# A Nanobody Against Arabidopsis Immune-Associated Nucleotide-Binding Protein 2

An arginine, offering both a charged tip and a long stem to pack against, projects from a largely helical site on immune-associated nucleotide-binding protein 2 of Arabidopsis thaliana. The binder directed at this site is a nanobody of 118 residues.

Target sequence: MGTSVSKPVSDDKKKGTSVSKPVKNIVLVGRSVNGICTTGNNILGQNKFGSEGAFMHCQMYSTTTPDGQMINVIKTPGMFDLSVSEDYISKEIINCLTLAEEGVHAVLFVLSMKNRITQEEEYALNTLQRIFGSKILEYLIFLLIDGEKFEAKEFEDYFPECCPEFLMRVLRFCNGRKVLFNNMTNDEGVKAEQVNQVMAHVAAISKKNDEKPYTEDMYRNIKVNTFFSLIAFI

Starting nanobody sequence: EVQLVESGGGLVQAGGSLRLSCAASGFTVRLSIMGWYRQAPGKQRVVVASIFDPGNINYPDSVKGRFTISRDNAKNTVYLQMNSLKPEDTAVYYCAKLDLIDPDYAHWGQGTQVTVSS

All structures and binding effects described here are inferred by computation, not observed. Numbering is sequential along each chain rather than following an antibody scheme.

In the starting model, the binder's CDR1 loop meets target Gln119, CDR2 lies against target Arg130, and CDR3 reaches the surface around target Arg169. Framework residues cover the target's hydrophobic C-terminal end.

## CDR2 and target Arg130

The binder bearing N56D is predicted to engage the target slightly more tightly than the starting design. Binder Asn56 hydrogen-bonds to target Arg130 and rests against it. Aspartate, nearly identical in shape, keeps the packing and forms a salt bridge, so charge pairing plausibly explains the gain. The swap is kept.

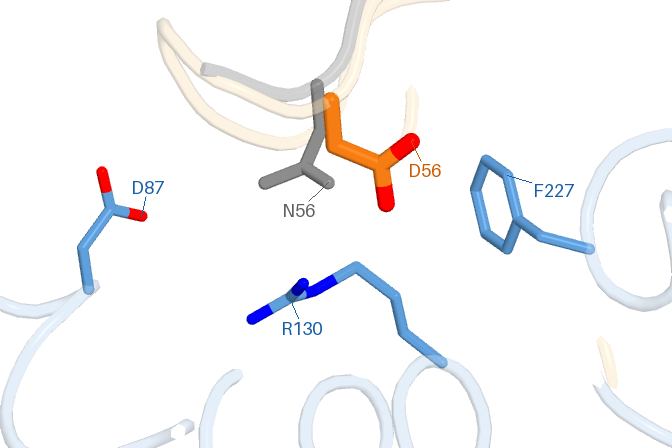
N56D beside target Asp87, Arg130 and Phe227, with the old side chain in gray, the new in orange and target residues in blue. Only one of the repeated predictions is pictured each time, with dashes for its possible hydrogen bonds; a bond that most other predictions lack is treated as absent in the text.

## CDR3 and the hydrophobic surfaces

With T28I and I101V together, modelled binding parallels the best design so far, and neither swap is retained. Binder residue 28 bonds to target Gln119 through its backbone, which isoleucine does too. At binder position 101, the shorter valine exchanges target Leu137 for Arg169 while staying against Val170 and Phe173.

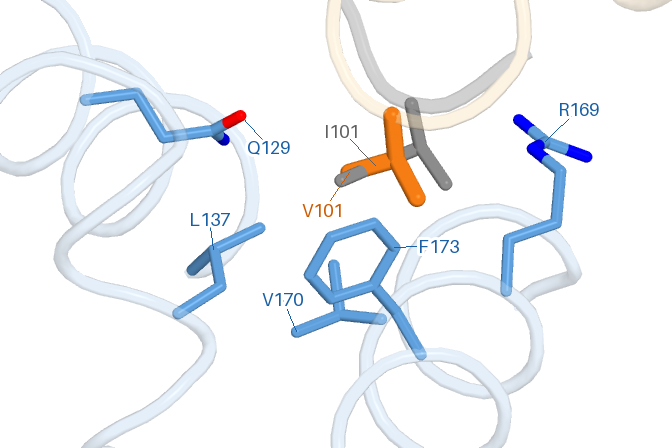
I101V among target Gln129, Leu137, Arg169, Val170 and Phe173.

The I101Q variant is expected to bind more tightly, and becomes the best design so far. Glutamine lies against target Arg169, Val170 and Phe173 and adds a hydrogen bond to target Gln129, suggesting that this hydrophobic patch has a usable polar edge. Contacts in the binder's CDR1 also rearrange, so that bond may be only part of the explanation.

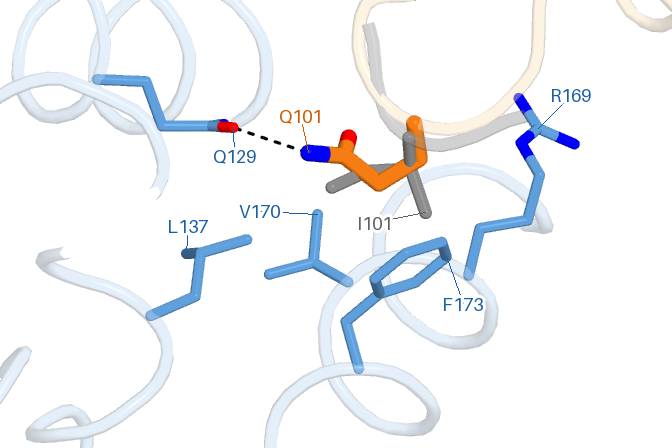
I101Q with target Gln129, Leu137, Arg169, Val170 and Phe173.

For predicted binding, L98I is detrimental, and it is discarded. Both isomers touch target Ile231, while contacts elsewhere are both gained and lost. Branching nearer the backbone may suit the loop poorly, but the contacts offer no clear cause.

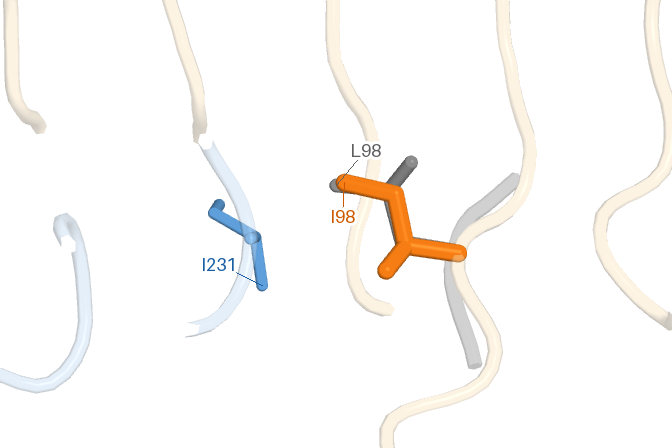
L98I next to target Ile231.

The Q101E variant shows reduced computed binding, so glutamine stays. Glutamate preserves the hydrogen bond to target Gln129, but trades target Arg169 and Phe173 for Leu137 as the pose shifts. A charge is probably harder to accommodate than a neutral amide on this largely nonpolar surface.

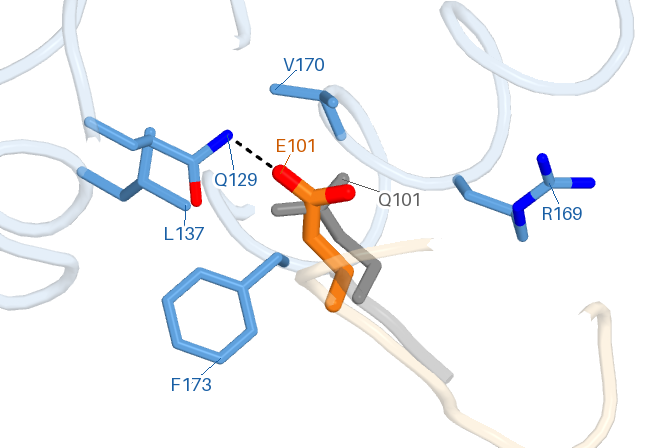
Q101E amid target Gln129, Leu137, Arg169, Val170 and Phe173.

Combining L98P with Q101V slightly enhances predicted binding, and both swaps are carried forward. Binder Pro98 only grazes target Ile231, and binder Val101 gives up the bond to target Gln129 while retaining Arg169, Val170 and Phe173. Proline may help by restricting the loop's shape, although the paired swaps prevent assigning credit.

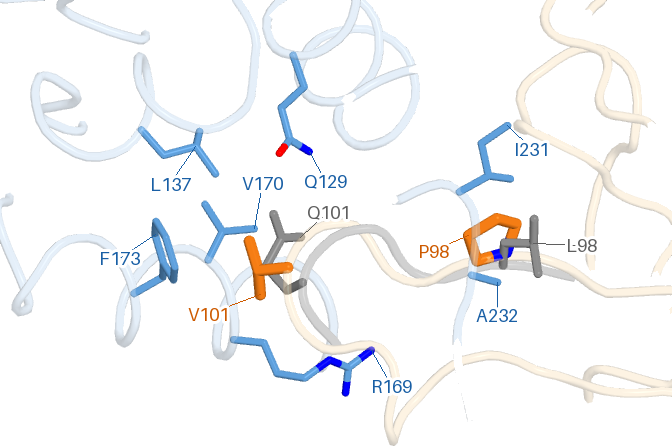
L98P and Q101V with target residues including Gln129, Val170, Phe173 and Ile231.

The binder bearing L100R is predicted to engage the target far less tightly than the best design so far, and is rejected. Binder Leu100 nestles among target Glu122, Leu125, Asn126, Phe166 and Val170, with its backbone bonded to Gln129. Arginine yields no reliable placement of the binder, presumably because a long, charged side chain fits this partly hydrophobic recess badly.

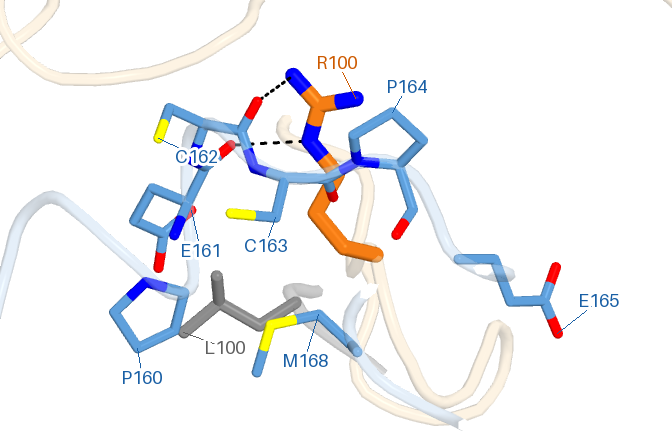
L100R, with the old binder laid onto the new pose, and target Pro160 to Glu165 and Met168.

## The loops around target Arg130 and the C-terminal end

With D56Q and P98L, modelled binding falls far below the best design so far, and both are dropped. Binder Gln56 still touches target Arg130, but lacks a complementary charge and loses target Phe227. Binder Leu98 regains packing against target Ile231, evidently without rescuing the design. Either swap could be responsible.

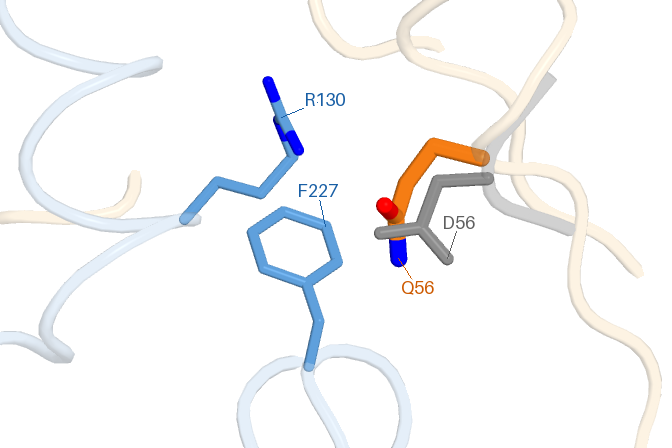
D56Q beside target Arg130 and Phe227.

The P103E variant is expected to bind about as tightly as the best design so far, and is not adopted. Proline and glutamate both lean on target Phe233, and the new charge finds no salt-bridge partner.

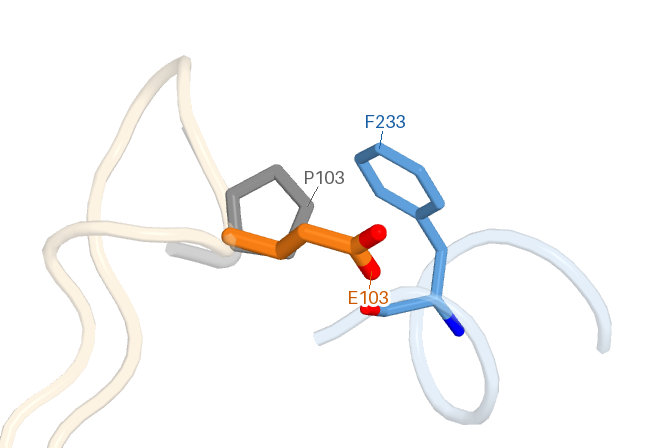
P103E next to target Phe233.

For predicted binding, the pair I33L and D53G is slightly beneficial, giving a new best design so far. Binder residue 33 moves its contact from target Asn126 to Arg130, whereas residue 53 only brushes target Tyr123 before and after. Binder Pro54 now reaches target Glu86, and binder Ser32 recovers a hydrogen bond to target Gln119. Leucine's packing or glycine's backbone freedom could account for the gain.

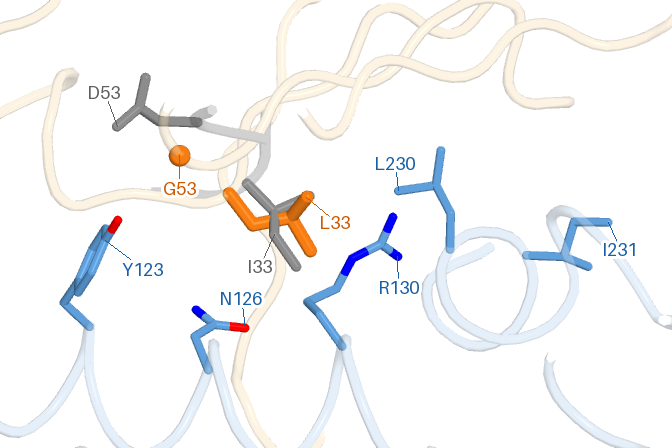
I33L and D53G with target Tyr123, Asn126, Arg130, Leu230 and Ile231.

The variant carrying L33I and P98L shows reduced computed binding and is set aside. Binder Ile33 leaves target Arg130 for Asn126 and Phe227, binder Leu98 meets target Ile231, and binder Asp56 loses its salt bridge to target Arg130. Both designs restoring Leu98 also lose the packing of binder Asp99 against target Arg169, which hints, without isolating the cause, that proline positions the loop better.

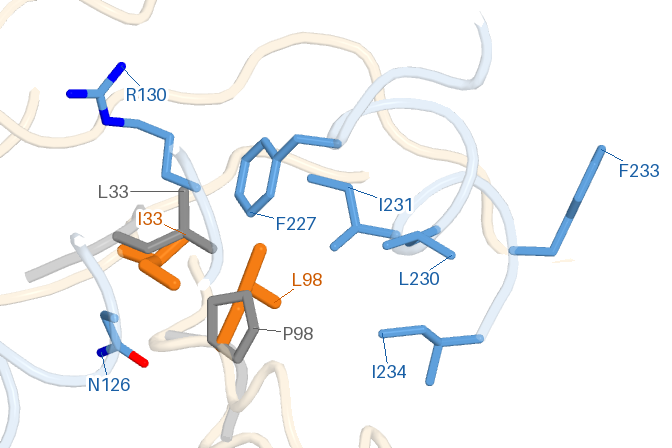
L33I and P98L with target residues including Asn126, Arg130, Phe227 and Ile231.

## CDR1 and the charged residues of CDR3

On its own, T28I is predicted to leave binding essentially unaltered, and threonine remains. The hydrogen bond to target Gln119 again survives, as suits a contact made by the backbone.

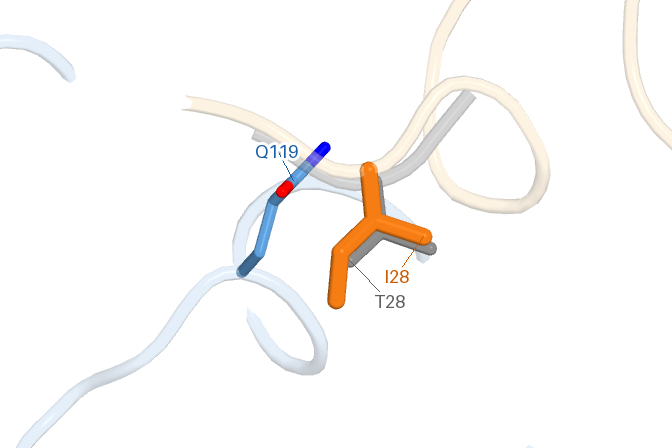
T28I beside target Gln119.

The binder bearing S32A is modelled to engage the target about as tightly as the best design so far, which therefore stands. Alanine lacks the hydroxyl that bonds to target Gln119, and only skims Gln119 and Tyr123. Either that bond contributes little, or new contacts with the target's C-terminal end compensate.

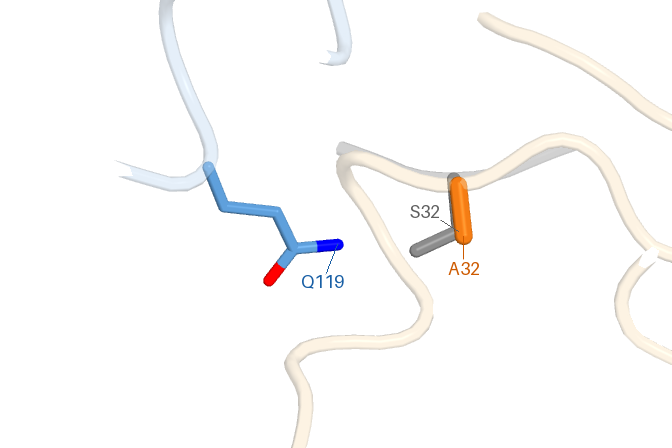
S32A beside target Gln119.

With S32K and D99M, predicted binding greatly underperforms the best design so far, and neither is kept. Methionine cannot reproduce the salt bridge from binder Asp99 to target Arg169, while lysine brings bulk and charge where a small serine met target Gln119. No dependable complex emerges, and the two effects cannot be separated.

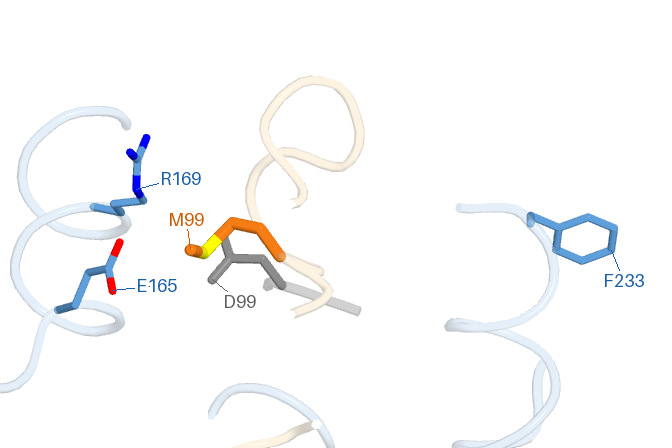
D99M with target Glu165, Arg169 and Phe233.

The variant combining L31H and K97R is expected to bind far less tightly, and is also discarded. Binder Leu31 fits against target Phe80, Gln119, Glu120 and Tyr123, while binder Lys97 pairs with target Glu122. Histidine is more polar than leucine, and arginine preserves the charge but alters its geometry. Either might disturb the fit, but the modelled placement is too uncertain to tell.

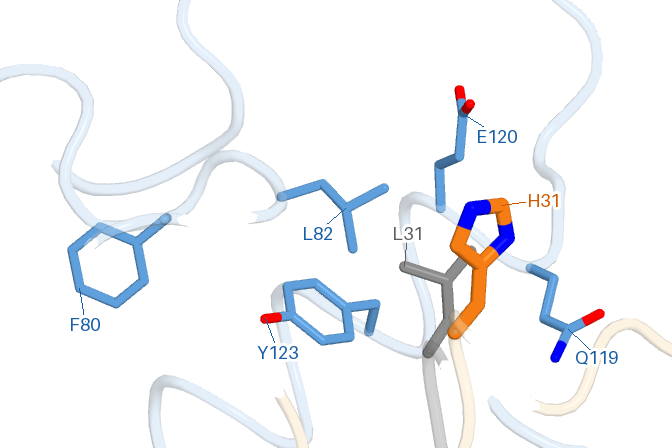
L31H among target Phe80, Leu82, Gln119, Glu120 and Tyr123.

## The interface as a whole

The best design overall carries I33L, D53G, N56D, L98P and I101V. Its interface is confidently modelled, and its predicted binding is far better than that of the starting nanobody.

Final sequence: EVQLVESGGGLVQAGGSLRLSCAASGFTVRLSLMGWYRQAPGKQRVVVASIFGPGDINYPDSVKGRFTISRDNAKNTVYLQMNSLKPEDTAVYYCAKPDLVDPDYAHWGQGTQVTVSS

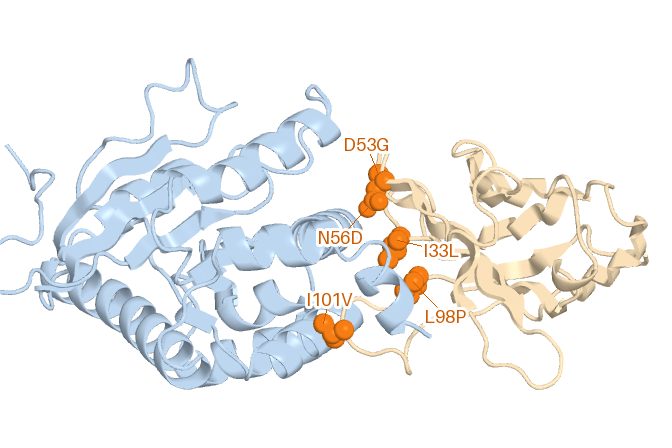
The final complex, with the target in pale blue, the binder in pale orange and side chains that differ from the start as orange spheres.

The predictions favor a binder that surrounds target Arg130 with an acid at position 56 and hydrophobic side chains such as Leu33 and Phe52, although the latter is never varied. In CDR3 they favor leucine at 100 and an uncharged residue at 101, either glutamine or valine accompanied by Pro98. Binder Leu31 appears worth preserving, as do the salt bridges from binder Lys97 to target Glu122 and from binder Asp99 to target Arg169, though this evidence comes from paired swaps.

Binder positions 28, 32 and 103 tolerate isoleucine, alanine and glutamate, respectively. The predictions disfavor arginine at 100, glutamate at 101 and isoleucine at 98, and they caution against restoring leucine at 98 merely to regain a contact.